# Mutating a nanobody against the chaperone NapD

Target, NapD from Chitinibacteraceae: MNIFSLVIRAVPGQLDTVKAAVAAVPGVEIHVEHEGKLIITVEDVPGVRCTEMLTRIQNIPNVASATLAYEYCDEENAPPKTLKQEQ

Starting nanobody, numbered sequentially along the chain: QVQLVESGGALVQPGGSLRLSCAASGFTYFTLYNRWYRQAPGKEREWVAGIDSRDGSTSYEDSVEGRFTISRDDARNTVYLQMNSLKPEDTAVYYCTKLVFYPAILLIYEYWGQGTQVTVSS

Computed backbone of the complex, before any changes:
Amino acid sequence: MNIFSLVIRAVPGQLDTVKAAVAAVPGVEIHVEHEGKLIITVEDVPGVRCTEMLTRIQNIPNVASATLAYEYCDEENAPPKTLKQEQ
Amino acid sequence: QVQLVESGGALVQPGGSLRLSCAASGFTYFTLYNRWYRQAPGKEREWVAGIDSRDGSTSYEDSVEGRFTISRDDARNTVYLQMNSLKPEDTAVYYCTKLVFYPAILLIYEYWGQGTQVTVSS
Repeated sequence: MNIFSLVIRAVPGQLDTVKAAVAAVPGVEIHVEHEGKLIITVEDVPGVRCTEMLTRIQNIPNVASATLAYEYCDEENAPPKTLKQEQ
Repeated sequence: QVQLVESGGALVQPGGSLRLSCAASGFTYFTLYNRWYRQAPGKEREWVAGIDSRDGSTSYEDSVEGRFTISRDDARNTVYLQMNSLKPEDTAVYYCTKLVFYPAILLIYEYWGQGTQVTVSS
């Protein structure tokens, strides 16, 4: 399982639209919204590479920057997030 | 700082049951996961069970699925591992962990307890 932390900055005046678009990305959780920034975590989901997730976020309209802050990885021992009936 | 304290480890006979507890103290921000690991003598530490603190979903290593159950009591800030149908191969030091996200410093960090000994022997 890999989890990344990101700082997202929106174009001024566009934080709410960026927040909605970011929240729609699979495996994303928004933890803090402060002064034009979103602080988020992104987890691996089955079938989606981490580079694809980062690219999706960077390409969201009105994202001024998306900065990778930390990567947590423990692929060796833990299963992927949830296996129930979710996709 | 966060401290995790495991308890409930004991000597039990094969087929027996134990309940391990993992009490957390100290300041935390966002818990992502609570997990149990174990390390048998001469072996690498291995993951046993996990619970996602956000949606409550659980997962288990194949050899313990159906026998072990992870659960949480949020009011007591405590995680449990109910171990049933214990086997000699379950003998290990059991560790609980707490995976935490700190938004102010953008850090994902895993806290570890000191471990509790479980011995399954006749």

All structures and binding effects described here were predicted by computation, not measured.

## 1. D52R

In CDR2 of the nanobody, D52 formed a salt bridge with the target's K81 but also sat close to its negatively charged E43. With arginine there, computed binding went up, and this mutant replaced the starting design as the reference. R52 gave up K81 and paired with E43. Turning a repulsion into an attraction probably outweighed the lost bridge.

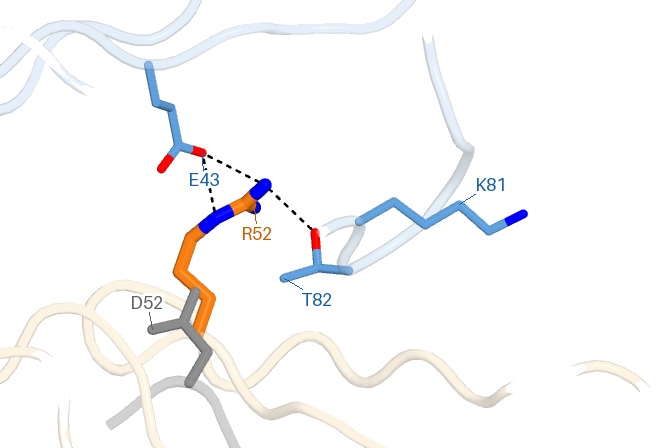
D52R near target E43, K81 and T82, with the old side chain in gray, the new one in orange and target residues in blue. Only one of the repeated predictions is pictured each time, with dashes for its possible hydrogen bonds; the discussion ignores those that don't recur across predictions.

## 2. S59R

S59, also in CDR2, had no stable contact with NapD. Arginine left predicted binding about where it was, so the mutation was not kept. R59 found no lasting partner either, which suggests that extra positive charge does little unless it engages an acidic group.

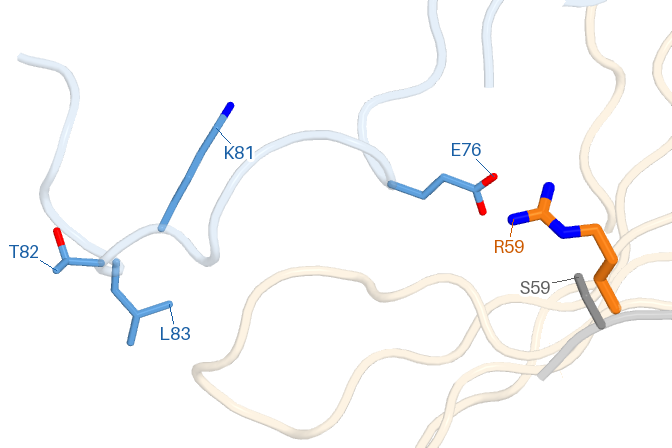
S59R, shown with target E76, K81, T82 and L83.

## 3. Y33H

Y33 in CDR1 lay against the target's M1, I3 and E43 and hydrogen-bonded to E43. The histidine mutant was about as likely to bind, by the model, and the reference stood. The pose shifted and the I3 contact disappeared, but H33 kept both M1 and the hydrogen bond. A smaller polar ring could apparently do the essential work.

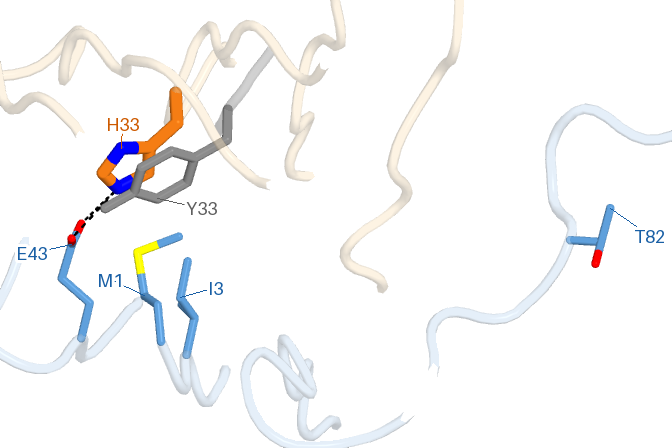
Y33H beside target M1, I3 and E43.

## 4. Y33E

Glutamate next replaced the same tyrosine, with its contacts to target M1, I3 and E43. The result was a predicted loss, and Y33 stayed. E33 only grazed M1 and made no hydrogen bond to E43. The nanobody shifted, its R52 bonding to the backbone of target D44 and its R54 meeting target G27 and E43. These additions seemingly could not offset removing the ring and placing an acid near another acid.

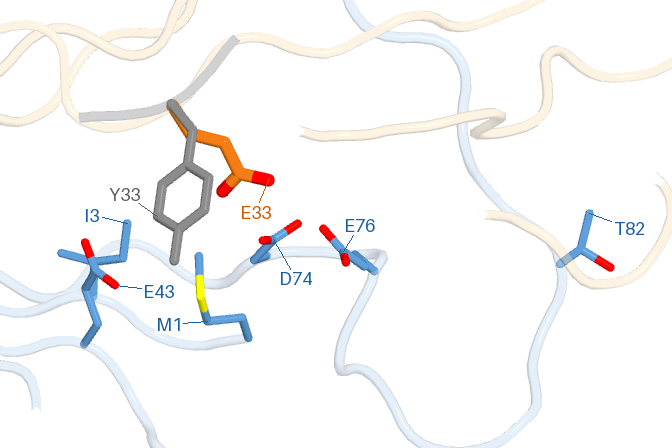
Y33E with target residues including M1, I3, E43 and D74.

## 5. F30Y

F30 in CDR1 rested on the target's H31, and tyrosine added a hydroxyl to that ring. Computed binding was essentially unchanged, as was the reference. In a shifted pose, Y30 still leaned on H31 and also hydrogen-bonded to its backbone. The new bond may only have repaid the cost of taking those polar groups away from water.

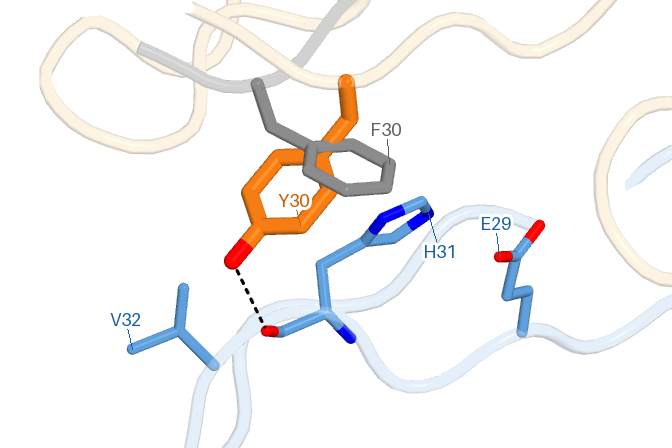
F30Y next to target E29, H31 and V32.

## 6. L106I

L106 in CDR3 nestled among the target's V7, I39 and A69 and made a backbone hydrogen bond to its S5. Changing it to isoleucine sent computed binding sharply down, and leucine was retained. I106 still reached I39 and A69 but lost V7 and the S5 bond. The two side chains are isomers, so shape is the likely explanation: isoleucine branches right beside the backbone and may have kept the loop from seating against the target's strand.

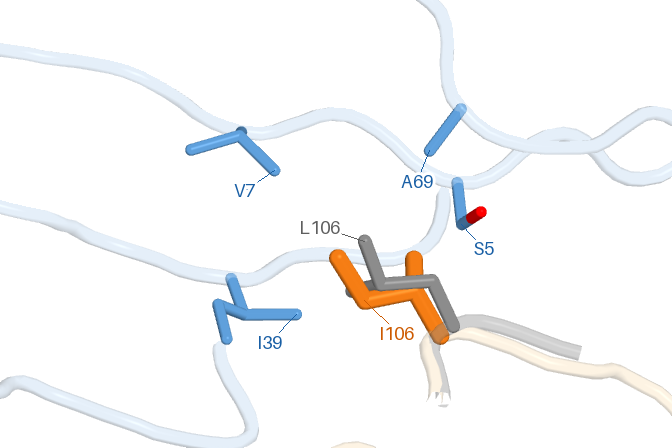
L106I among target S5, V7, I39 and A69.

## 7. R35V+L106Q

R35 in CDR1 hydrogen-bonded to target Y72 and formed a salt bridge with target D74, while the nanobody's L106 occupied the hydrophobic patch beside target S5. Substituting valine and glutamine, respectively, brought a large predicted loss, and neither was carried forward. The model could not place this mutant reliably, so its contacts are unknown. Removing a charge pair and putting an amide on a nonpolar surface could both have contributed.

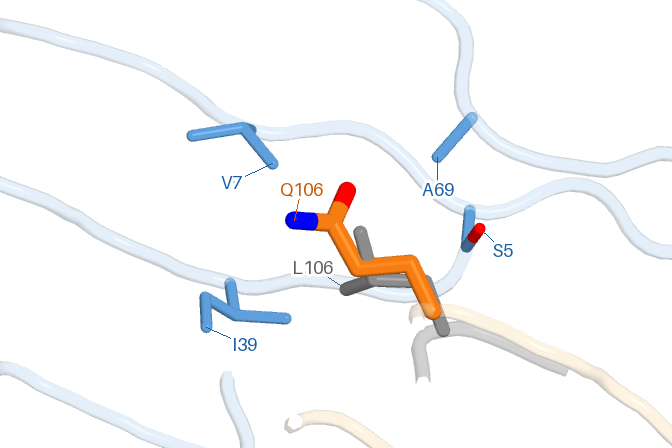
The L106Q mutation of this pair, with target S5, V7, I39 and A69.

## 8. E110F

E110 in CDR3 touched and hydrogen-bonded to the target's Y72, although it lay near the like charge of target D74. Phenylalanine was predicted to diminish binding and was not adopted. F110 contacted target L83 instead, and the pose moved. The nanobody's R54 gained a salt bridge to target E43, but its R35 also lost a hydrogen bond to Y72. The polar interactions around Y72 seem to have been worth more than relief from the repulsion.

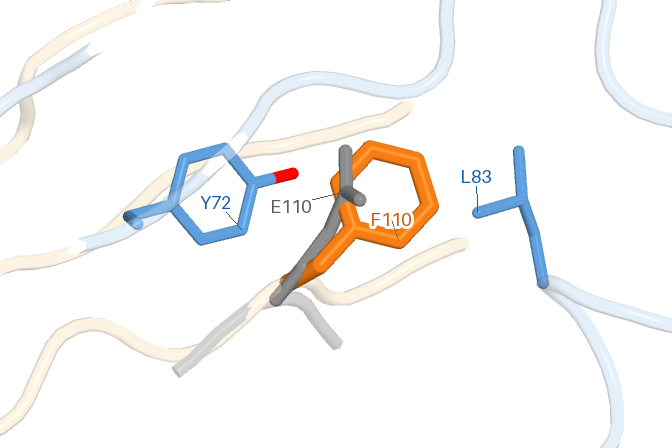
E110F with target Y72 and L83.

## 9. F30Y+L106H

This mutant altered both F30, on the target's H31, and L106, on its V7, I39 and A69. It was less likely to bind, by the model, and the reference held. The pose shifted, with Y30 still on H31, while H106 kept I39 and A69 but lost V7 and the backbone bond to target S5. Because F30Y alone had been neutral, histidine was the more probable cause, and it lacked the same contacts that isoleucine had.

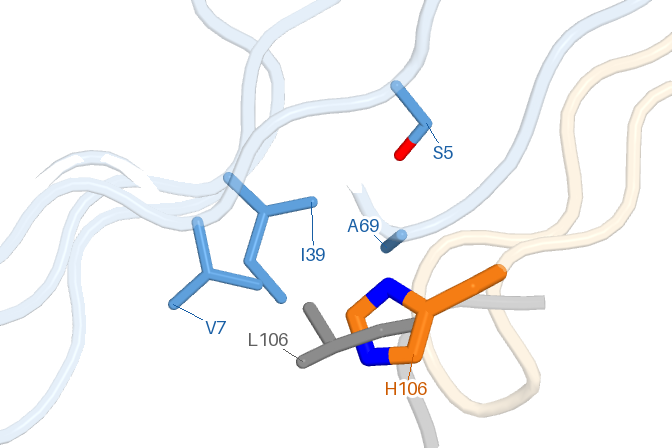
The L106H mutation of this pair, with target S5, V7, I39 and A69.

## 10. F30M+L107R

Methionine replaced F30, which lay on target H31, and arginine replaced L107, a CDR3 residue lying on target Y70. Together they were predicted to boost binding, and the double mutant became the reference. M30 only brushed H31, whereas R107 stayed against Y70. As the pose adjusted, the nanobody's R35 picked up target M1 and lost its hydrogen bond to target Y72. Arginine can lie along an aromatic ring with its charge still solvated, but the contacts do not clearly explain the gain, and neither mutation was tested alone.

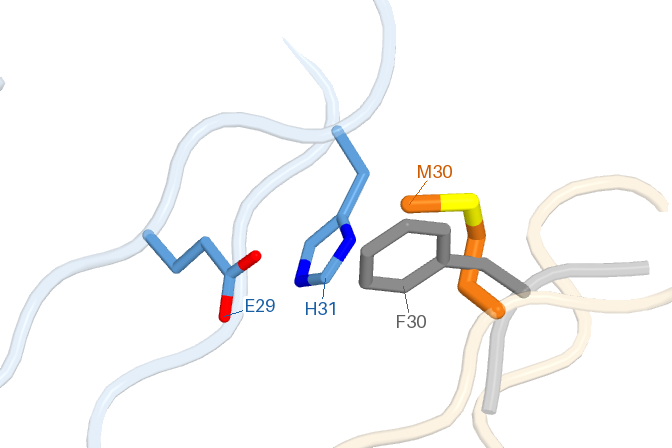
The F30M mutation of this pair, near target E29 and H31.

## 11. Y29G

Y29 in CDR1 made no persistent contact with the target, and glycine removed its side chain altogether. Computed binding went up, making this mutant the new reference. G29 did not engage NapD either, so the contacts offer no explanation. Glycine might have let the loop adopt a more comfortable conformation, but that is conjecture.

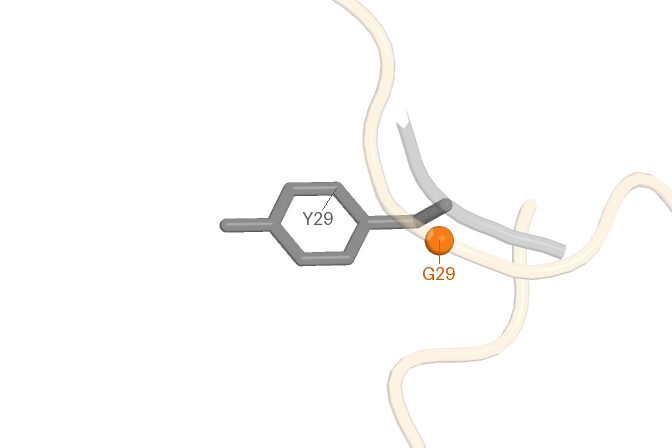
Y29G, with no target residue near enough to be drawn.

## 12. M30F+R107P

M30, at the fringe of target H31, went back to phenylalanine, and R107, on target Y70, became proline. The pair was expected to hurt binding severely and was dropped. F30 regained fuller contact with H31, P107 still touched Y70, and the nanobody's Y37 met target E76, so the contacts alone do not account for the loss. Proline is the likelier suspect, since F30 had been tolerated earlier and proline both restricts the backbone and removes its amide hydrogen. No single mutant tested that idea.

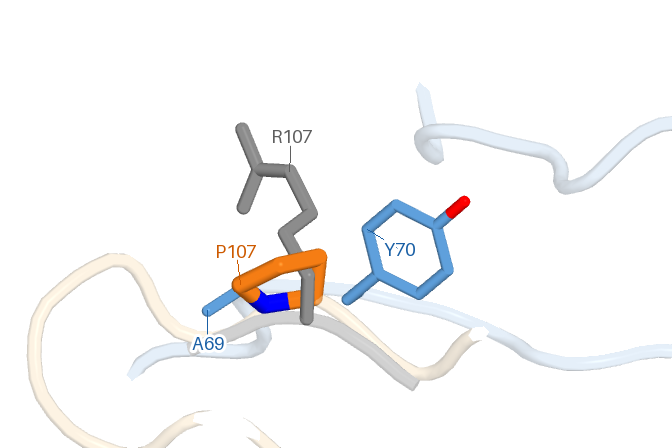
The R107P mutation of this pair, beside target A69 and Y70.

## 13. I108N

I108 in CDR3 sat against the target's I3, Y70 and Y72. Asparagine there produced a large predicted loss, leaving the reference in place. No dependable pose emerged from which to read new contacts. Asparagine is of roughly similar size but polar, and this aliphatic and aromatic surface probably offered its amide little in exchange for leaving water.

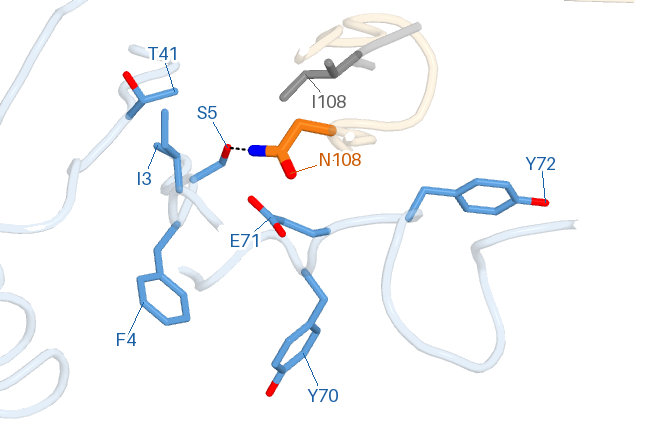
I108N amid target residues including I3, F4, Y70 and Y72.

## 14. R35W+I108V

In the reference, R35 touched target M1 and paired with target D74, while I108 spanned target I3, Y70 and Y72. With tryptophan and valine in their places, computed binding fell steeply, and both were discarded. W35 kept M1 without the salt bridge, and V108 reached only Y72. In the altered pose, the nanobody's Y33 and R52 met target L83, and its W47 met target P80. The missing charge pair, the reduced hydrophobic coverage or both could have been responsible.

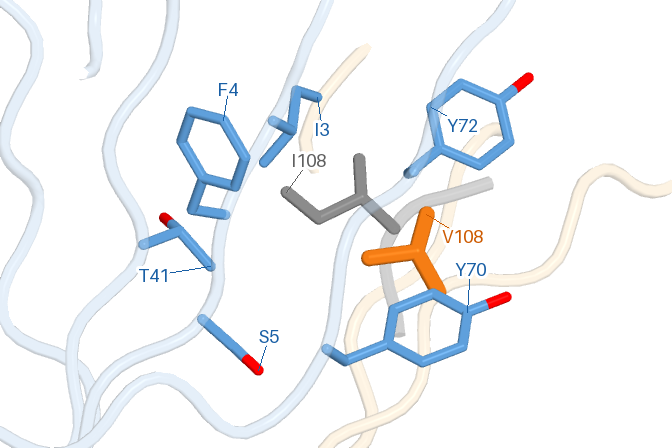
The I108V mutation of this pair, with target residues including I3, Y70 and Y72.

## 15. F101P+I108P

Prolines went into two CDR3 positions: F101, which covered the target's S5, H31, I39 and T41, and I108, on its I3, Y70 and Y72. The model rated this mutant far less likely to bind, and it was set aside. It had no trustworthy bound pose. The mutations plausibly stripped away hydrophobic surface and distorted the loop at once, though their separate effects cannot be told apart.

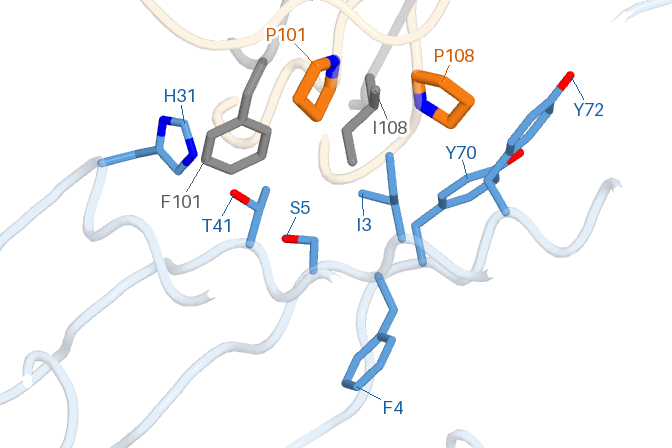
F101P+I108P with target residues including I3, S5, H31, T41, Y70 and Y72.

## 16. Y33W

Y33 still contacted target M1, I3 and E43, with a hydrogen bond to the last. Enlarging it to tryptophan made no appreciable difference to computed binding, so tyrosine remained. W33 lost I3 but preserved the M1 and E43 contacts and the hydrogen bond. As with histidine, a ring able to donate to E43 appeared sufficient.

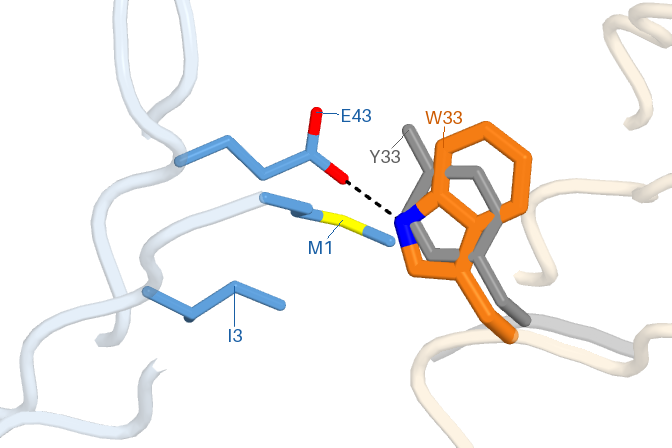
Y33W alongside target M1, I3 and E43.

## 17. Y33S

Serine kept a hydroxyl at nanobody position 33 but removed the ring that lay on target M1, I3 and E43. This was expected to hurt binding, and the reference did not change. S33 scarcely reached M1 and had no bond to E43. The pose shifted, bringing the nanobody's M30 onto target H31 and its R52 onto target M1 and the backbone of target D44. A hydroxyl on so short a side chain presumably could not span the gap to E43.

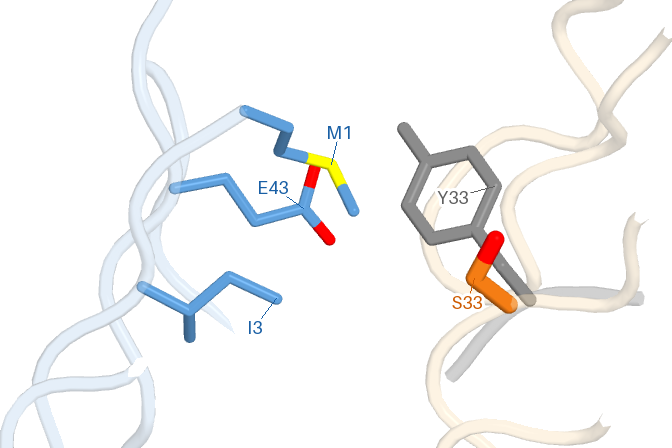
Y33S alongside target M1, I3 and E43.

## The final design and what NapD wants from a binder

The best design was mutant 11, carrying Y29G+F30M+D52R+L107R. It showed a large predicted gain over the start, and its interface was modelled with confidence.

Final sequence: QVQLVESGGALVQPGGSLRLSCAASGFTGMTLYNRWYRQAPGKEREWVAGIRSRDGSTSYEDSVEGRFTISRDDARNTVYLQMNSLKPEDTAVYYCTKLVFYPAILRIYEYWGQGTQVTVSS

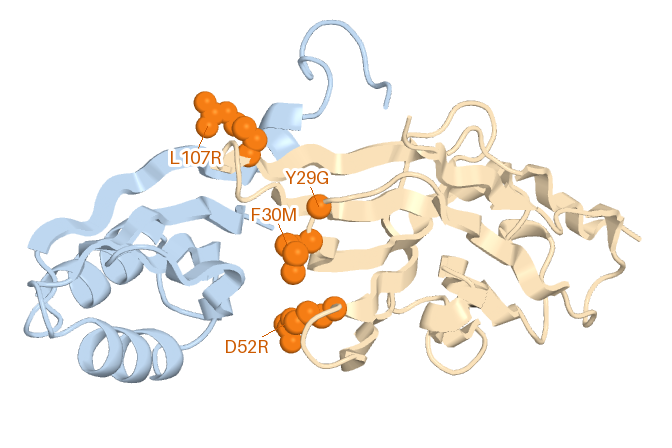
The whole final complex, with NapD in pale blue, the nanobody in pale orange and the side chains that differ from the start as orange spheres.

The predictions favor a CDR3 that lays well-fitted hydrophobic side chains across the target's strands. That means leucine at 106, on target V7, I39 and A69 with a backbone bond to S5, and isoleucine at 108, on target I3, Y70 and Y72. The nanobody's F101 covers the neighboring surface, though it was never mutated alone.

Around that core, they favor specific polar partners. Target E43 is best served by arginine at binder position 52 and a hydrogen-bonding ring at 33, whether tyrosine, histidine or tryptophan. Glutamate at 110 suits target Y72, and arginine at 35 pairs with target D74, although its value was not isolated. The binder's M30 and R107 are supported only as a pair, and its G29 is favored without an evident contact.

The predictions argue against polar or differently branched residues at binder position 106, asparagine at 108, short or acidic residues at 33, and phenylalanine at 110. Proline in the contacting stretch of CDR3 is also best avoided, since both double mutants that introduced it showed large predicted losses.